# Tuning a minibinder against a DUF7832 protein, side chain by side chain

The target was a DUF7832 domain-containing protein from the Bacteroidota/Chlorobiota group of bacteria.

Target sequence: MTNDKKSSHIQKTIYDNAKSHFLGNFPDSLPIEQAYVHIGMYLGWIIDTALYSEYFEDEAEMQIFRFKRREISCTILSEIWDGYLGYELFNKHGNMFTYYYYGGGLYRNDYDEVLVKKLPSIYHVKDTWENYEAIKTRIDVRFQDWKKLTGNL

Starting minibinder, 79 residues: MEEFEELLKTLGGHSDEEILEILKADVEAKKAKIKDYEENNPDDSPETKKETRRLLRELIQAYRNYQQMLERYERRKAQ

Backbone model:
Amino acid sequence: MTNDKKSSHIQKTIYDNAKSHFLGNFPDSLPIEQAYVHIGMYLGWIIDTALYSEYFEDEAEMQIFRFKRREISCTILSEIWDGYLGYELFNKHGNMFTYYYYGGGLYRNDYDEVLVKKLPSIYHVKDTWENYEAIKTRIDVRFQDWKKLTGNL
Amino acid sequence: MEEFEELLKTLGGHSDEEILEILKADVEAKKAKIKDYEENNPDDSPETKKETRRLLRELIQAYRNYQQMLERYERRKAQ
């Protein structure tokens, strides 16, 4: 009943959006930009690994170009999309991995371990390239492991 | 920004603490408005998506107003 929209192998999944954080646990003492950081870091990794869809490429050509040149931040990347992170943005392998990793809660566990550490919440992580490279390195490992486990090596 | 300063004019006659309380209450009201709208409009039609985005922008603006006042309050308190 609640899952009436599930109909195919690649489900029409919305993995995250900034709205849910503003309605949820986002601290009202933080700048609103901080609700986009973890979403933007994942989307940035999708760009760096070319796991985005033709739709995303067509809509976000300039953002892809500028992000790869590090001319826009992970936060700005996500804000352009209103913090939306859904199935339309990824190609087939991107959706399979994102469903497993992001949708499965594993990204949040890694994000907590690598970046949040002793900070009060995920929303306190600063959007810096150093932090991006740290989480990117962890995601790269998880993606390689996932490819081995699924026989996509 | 000019919009925030005009908001402060409309709240003239209140202490900084009272203004903070008013702006925080507005954030909570905007959250409640979205939750209520979504409960009553569970579909994903273009009309529902458009209204939800509009309400989200109102919430974001309420957050910005609160944060700008909080920053102002902390600066003045530190002087």
């Amino acid at each position: 009943m609640t899952n009436d929209k599930k109909s195919s192998h690649i489900q029409k999944t919305i993995y995250d959006n900034a709205k849910s954080h503003f309605l949820g646990n986002f601290p009202d003492s933080l700048p609103i930009e901080q609700a986009y950081v973890h979403i933007g870091m994942y989307l940035g990794w999708i760009i760096d690994t070319a796991l985005y869809s033709e739709y995303f490429e067509d809509e976000a050509e300039m953002q892809i170009f500028r992000f790869k040149r590090r001319e826009i931040s992970c936060t700005i990347l996500s804000e352009i999309w209103d913090g939306y992170l859904g199935y339309e943005l990824f190609n087939k392998h991107g959706n399979m991995f994102t469903y497993y990793y992001y949708g499965g809660g594993l990204y949040r566990n890694d994000y907590d371990e690598v970046l949040v550490k002793k900070l009060p919440s995920i929303y306190h992580v600063k959007d810096t390239w150093e932090n991006y490279e740290a989480i990117k390195t962890r995601i790269d490992v998880r993606f390689q492991d996932w490819k081995k486990l699924t026989g996509n090596l | 920004m000019e919009e925030f300063e005009e908001l402060l004019k409309t709240l003239g006659g209140h202490s900084d603490e009272e203004i903070l309380e008013i702006l925080k209450a507005d954030v909570e009201a905007k959250k409640a408005k979205i939750k209520d709208y979504e409960e009553n409009n569970p579909d994903d039609s273009p009309e529902t998506k458009k209204e939800t985005r509009r309400l989200l922008r109102e919430l974001i603006q309420a957050y910005r107003n609160y944060q700008q006042m909080l920053e102002r309050y902390e600066r003045r308190k530190a002087q």

The site spanned helices and loops on the target. Its helical part offered Ala18, the positively charged Lys19 and the hydrophobic Phe22, Leu23 and Ile32. A loop contributed Phe26 and the stretch from Asp28 to Pro31, while another held Asp82. The binder faced this surface with its second and third helices.

Structures and outcomes here were computed rather than measured, so every verdict on binding is a prediction drawn from a modelled interface. Each mutant was made from, and compared with, the template: the best design up to that point.

## 1. Leu56Lys and Gln67Ser

With Leu56Lys and Gln67Ser together in helix 3, predicted binding was reduced. Leu56 had rested against the target's Lys19, and Gln67 had hydrogen-bonded to the backbone of its Asp28. The mutant could not be placed reliably on the target. Repulsion between lysines is a plausible cause, though the shorter reach of serine may also have mattered.

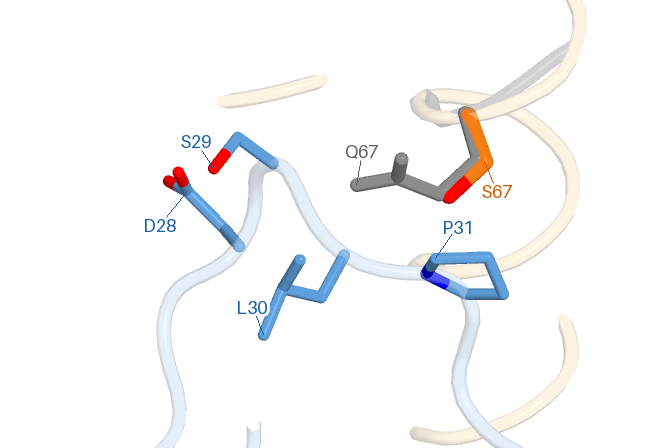
Gln67Ser laid onto the template's pose near target Asp28, Ser29, Leu30 and Pro31, with the old side chain gray, the new one orange and target residues blue. Only one of the repeated predictions is pictured each time, with dashes for its possible hydrogen bonds; only those that persist from model to model count as bonds in the text.

## 2. Tyr63Ala

Tyr63Ala was predicted to be harmful. From helix 3, the tyrosine had touched target Phe22, Asp28 and Ile32 and hydrogen-bonded to the Phe22 backbone. With alanine, no dependable binding arrangement emerged, probably because a methyl group left too much of this central space empty.

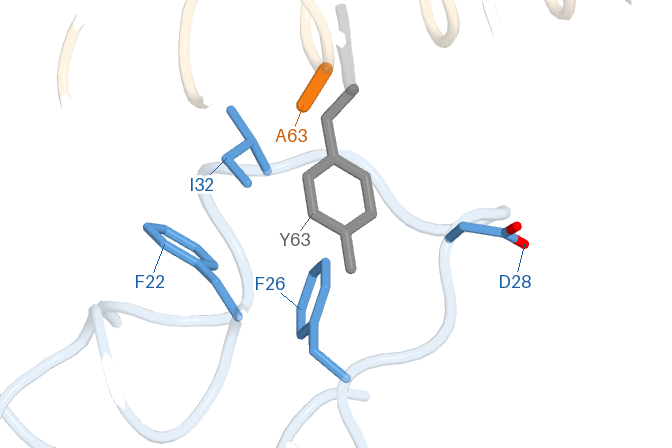
Tyr63Ala with target Phe22, Phe26, Asp28 and Ile32.

## 3. Asp44Pro

Asp44Pro left predicted binding unchanged. This position lay in a binder loop, where neither residue kept up any contact with the target. Proline restricts the backbone and can stiffen a loop, but that brought no evident gain, and the starting design remained the template.

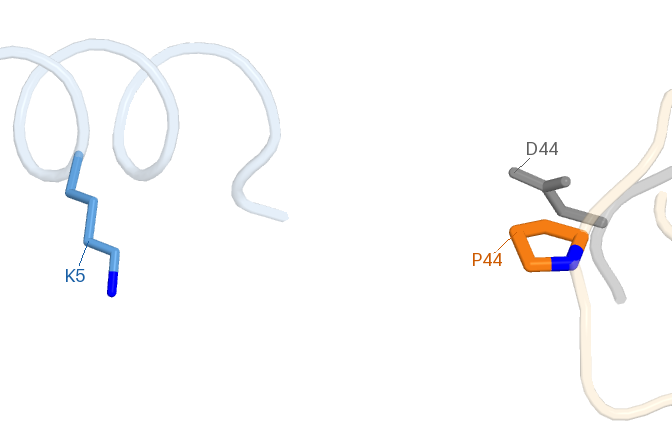
Asp44Pro with target Lys5.

## 4. Lys31Trp

Predicted binding was reduced by Lys31Trp. The lysine, in helix 2, had leaned on target Leu23, a reminder that its long carbon chain can serve as a hydrophobic surface. The mutant's position on the target was uncertain. Perhaps the broad, rigid indole could not fit where a flexible chain had.

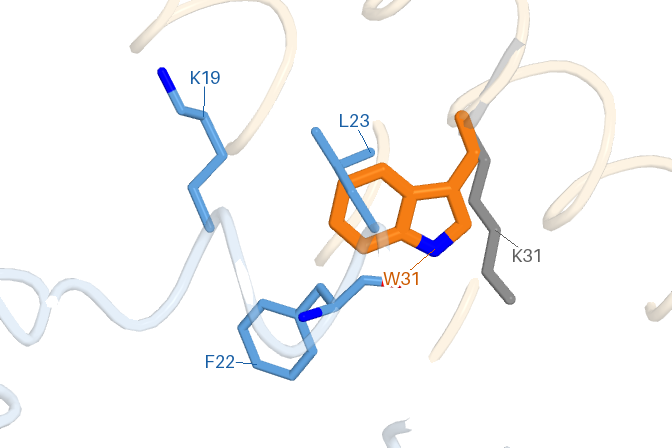
Lys31Trp laid onto the template's pose, with target Lys19, Phe22 and Leu23.

## 5. Tyr63Ile

Tyr63Ile was predicted to be harmless, though no improvement, and was not kept. Isoleucine held on to target Asp28 and Ile32 but lost both the packing and the hydrogen bond with Phe22. Elsewhere, binder Lys31 traded target Leu23 for a salt bridge with Asp28. Set beside the alanine result, this suggests that hydrophobic bulk mattered more here than the hydroxyl.

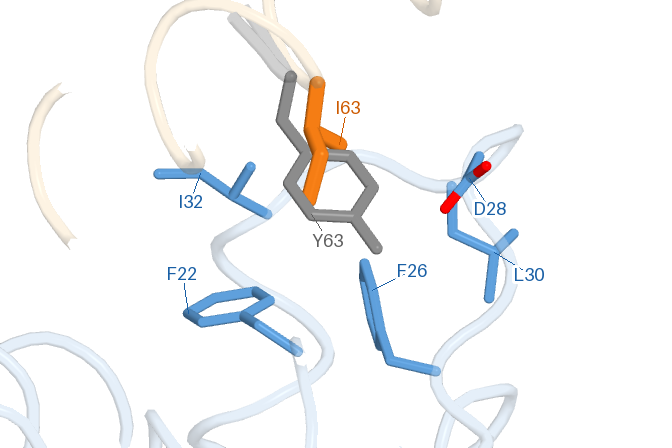
Tyr63Ile among target Phe22, Phe26, Asp28, Leu30 and Ile32.

## 6. Leu56Phe and Ile60Leu

The helix 3 pair Leu56Phe and Ile60Leu improved predicted binding. Where Leu56 had reached only target Lys19, the phenyl ring spread across Ala18, Lys19 and Phe22. Leu60 kept the contact with Phe22, and binder Gln67 moved its hydrogen bond from the backbone of target Asp28 to that of Ile32, also meeting Pro31.

Wider hydrophobic coverage by the ring is an appealing explanation, but neither mutation was tested alone. Both entered the template.

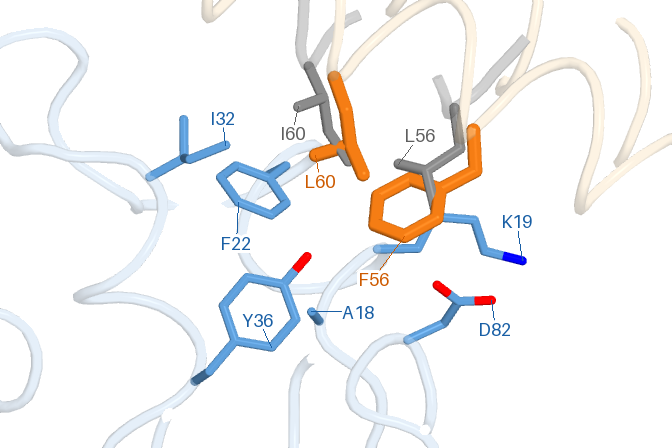
Leu56Phe and Ile60Leu with target Ala18, Lys19, Phe22, Ile32, Tyr36 and Asp82.

## 7. Lys24Arg and Glu38Lys

Combining Lys24Arg and Glu38Lys in helix 2 was predicted to be harmful. Lys24 had formed a salt bridge with target Asp28, and Glu38 with target Lys19. Neither replacement stayed in touch with the target, even though arginine preserved the positive charge. Reversing the charge opposite Lys19 looks the more obvious liability, but the effects could not be separated.

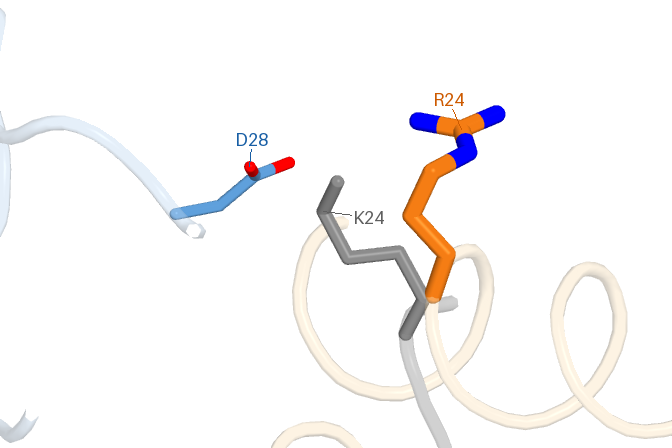
Lys24Arg with target Asp28.

## 8. Arg64Ala

Arg64Ala reduced predicted binding. Arginine had stretched from helix 3 to target Ile32, which alanine failed to reach. Binder Phe56 also lost target Ala18, and Gln67 let go of target Pro31 and Ile32. New contacts elsewhere, including binder Leu60 against Ile32, apparently did not compensate.

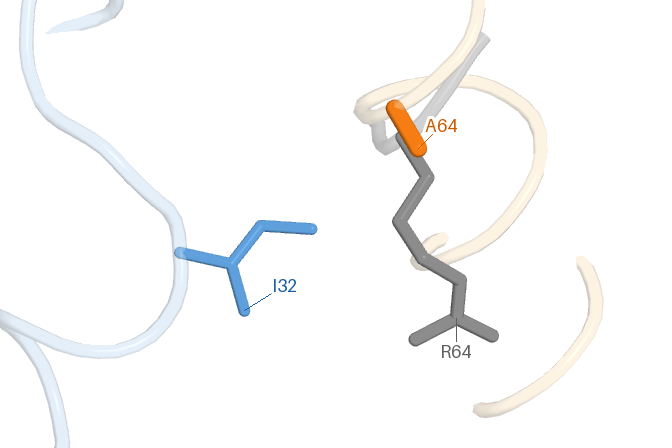
Arg64Ala with target Ile32.

## 9. Lys31Met and Ile34Val

When Lys31Met was paired with Ile34Val, predicted binding was sharply reduced. Both original helix 2 residues had sat against target Leu23, and the mutant yielded no trustworthy complex. Methionine removed a charge and valine removed a carbon. Either may have disturbed the fit around Leu23, modest as such swaps look on paper.

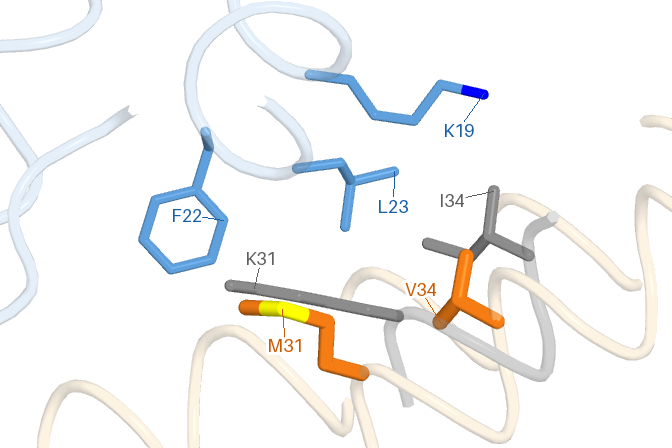
Lys31Met and Ile34Val laid onto the template's pose, with target Lys19, Phe22 and Leu23.

## 10. Arg64Trp

After Arg64Trp, predicted binding was unchanged, and the template kept its arginine. Tryptophan only grazed target Ile32. Binder Tyr63 picked up target Phe26, while Gln67 exchanged target Pro31 and Ile32 for a hydrogen bond to the Asp28 backbone. The gains and losses seem to have balanced.

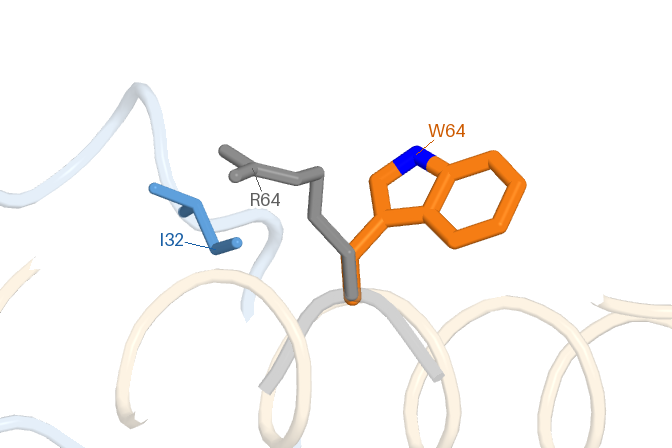
Arg64Trp with target Ile32.

## 11. Phe56Ile

Phe56Ile was predicted to be very harmful. The ring had covered target Ala18, Lys19 and Phe22, and with isoleucine the binder had no well-defined placement. Being hydrophobic was evidently not enough. Since leucine had supported an interface in the starting design, isoleucine's branching close to the backbone may have added to the cost of losing the ring.

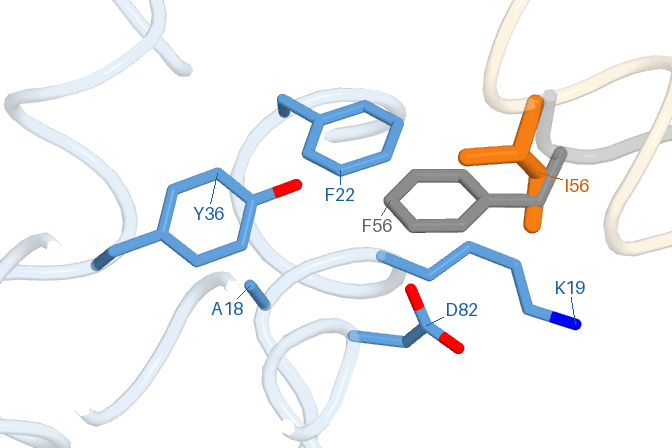
Phe56Ile with target Ala18, Lys19, Phe22, Tyr36 and Asp82.

## 12. Thr52Ala and Gln67Trp

Thr52Ala and Gln67Trp, both in helix 3, together reduced predicted binding. Alanine retained just a trace of threonine's contact with target Lys19. Tryptophan lay against target Leu30 and Pro31 but gave up glutamine's hydrogen bonds to the Leu30 and Ile32 backbone. Binder Phe56 also slipped off target Ala18 and Phe22, so one or both mutations may have shifted how the helix sat.

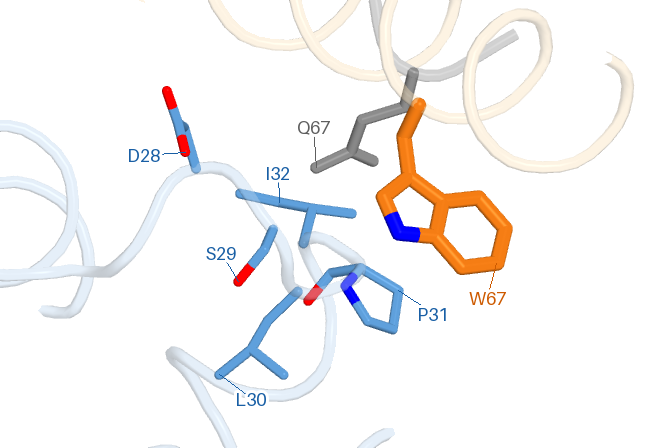
Gln67Trp with target Asp28, Ser29, Leu30, Pro31 and Ile32.

## 13. Arg64Pro

The Arg64Pro mutation was predicted to be harmful. Like alanine, proline lost the contact with target Ile32, and binder Phe56 again left target Ala18. Binder Leu60 moved from target Phe22 to Ile32. Proline also lacks the amide hydrogen that a helix relies on, although the alanine result suggests that short reach alone could account for the drop.

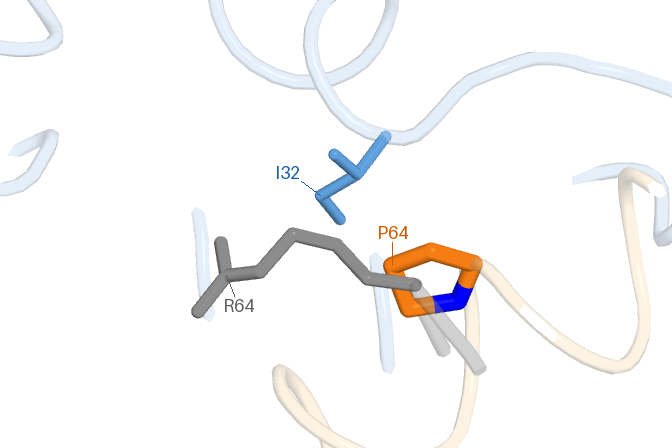
Arg64Pro with target Ile32.

## 14. Arg64Glu

Arg64Glu made no appreciable difference to predicted binding and was not carried forward. Glutamate brushed target Ile32 more lightly than arginine had, while binder Leu70 gained target Ser29. Tolerance of a reversed charge argues against an electrostatic role. What arginine, tryptophan and glutamate shared, and alanine and proline lacked, was enough length to approach Ile32.

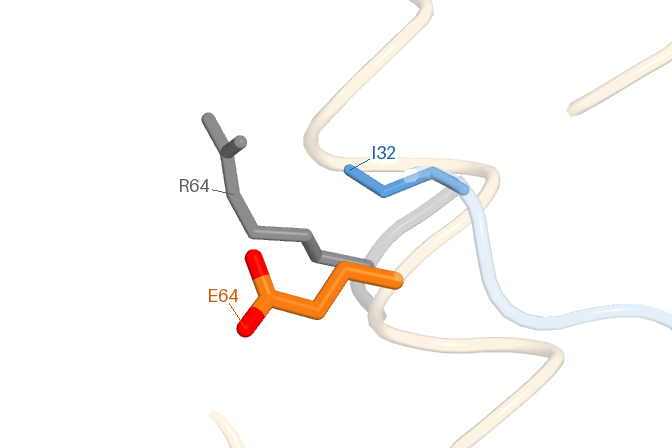
Arg64Glu with target Ile32.

## 15. Val27Ile

Val27Ile was predicted to be helpful and joined the template. Valine, in helix 2, had made no lasting target contact, and isoleucine only skimmed target Asp28, which hardly explains the gain. On helix 3, however, Tyr63 gained contact with target Phe26 and a hydrogen bond to the Phe22 backbone, and Leu70 met target Ser29. The extra carbon may have helped indirectly by adjusting how the binder's helices fitted together.

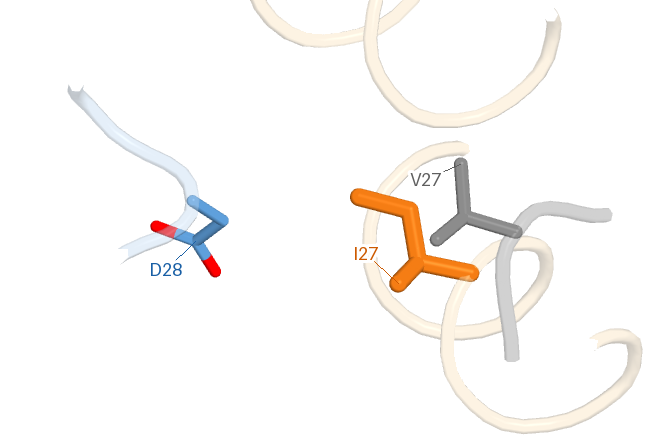
Val27Ile with target Asp28.

## 16. Lys35Gln

With Lys35Gln, predicted binding was unchanged, so lysine stayed. It had rested on target Leu23 from helix 2, whereas glutamine made only glancing contact. Binder Gln67 also lost target Pro31. Neither the charge nor the closer packing at position 35 seemed essential.

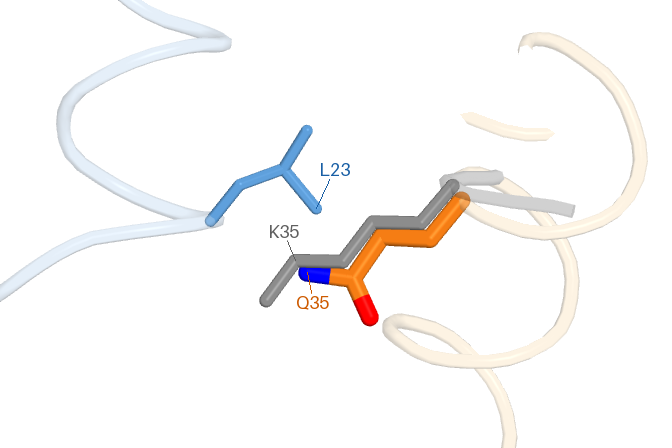
Lys35Gln with target Leu23.

## 17. Tyr63Phe

Tyr63Phe improved predicted binding, and this mutant became the template. The ring still touched target Phe22, Phe26, Asp28 and Ile32, and only the hydrogen bond to the Phe22 backbone disappeared. A hydroxyl must shed water to enter an interface, and in these largely hydrophobic surroundings its hydrogen bond may not have repaid that cost. This reading also fits the earlier tolerance of isoleucine.

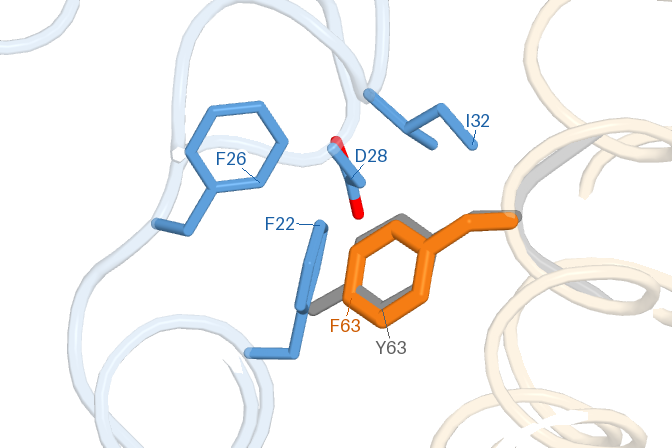
Tyr63Phe with target Phe22, Phe26, Asp28 and Ile32.

## 18. Tyr66Asp

Tyr66Asp greatly reduced predicted binding. The helix 3 tyrosine had lain against target Asp28, and the mutant could not be positioned with any certainty. Aspartate removed a broad packing surface and introduced a negative charge where the binder had faced another, both likely penalties.

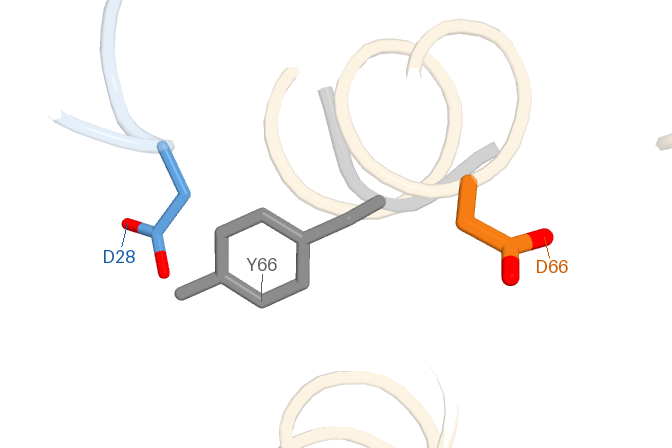
Tyr66Asp laid onto the template's pose, with target Asp28.

## What this target wants from a binder

The best design overall was mutant 17, carrying Val27Ile, Leu56Phe, Ile60Leu and Tyr63Phe. Its predicted binding was far better than that of the start, and its interface was modelled with confidence.

Final sequence: MEEFEELLKTLGGHSDEEILEILKADIEAKKAKIKDYEENNPDDSPETKKETRRLFRELLQAFRNYQQMLERYERRKAQ

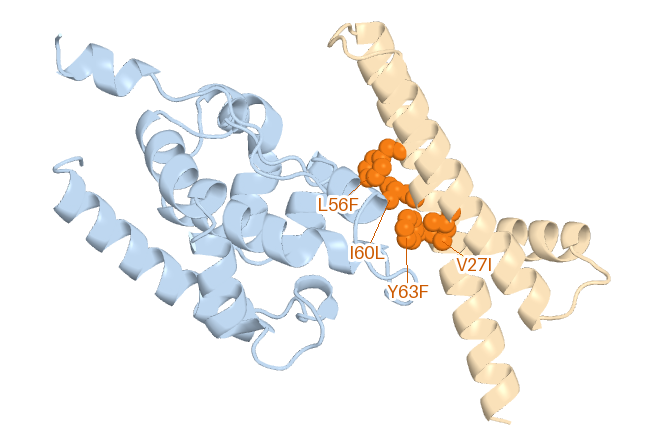
The final complex, with the target pale blue, the binder pale orange and side chains that differ from the start as orange spheres.

The predictions favor a hydrophobic face on helix 3, centred on target Phe22. Phenylalanine suited binder position 56, covering target Ala18, Lys19 and Phe22, and position 63, spanning Phe22, Phe26, Asp28 and Ile32. Between them, binder Leu59 and Leu60 also met Phe22. Position 64 seemed to need length rather than a particular charge, and position 66 did far better with tyrosine than with aspartate.

On helix 2, the predictions favor isoleucine at 27 and keeping Lys31 and Ile34 against target Leu23, while position 35 also accepted glutamine. Complementary charges surrounded the hydrophobic centre: binder Lys24 paired with target Asp28, Glu38 with target Lys19, and Arg53 and Arg57 with target Asp82, although those arginines were never varied.

The same predictions argue against alanine at 63, alanine or proline at 64, isoleucine at 56 and tryptophan at 31. New like charges opposite target Asp28 or Lys19 also look best avoided, though the evidence for Lys19 came only from paired mutations.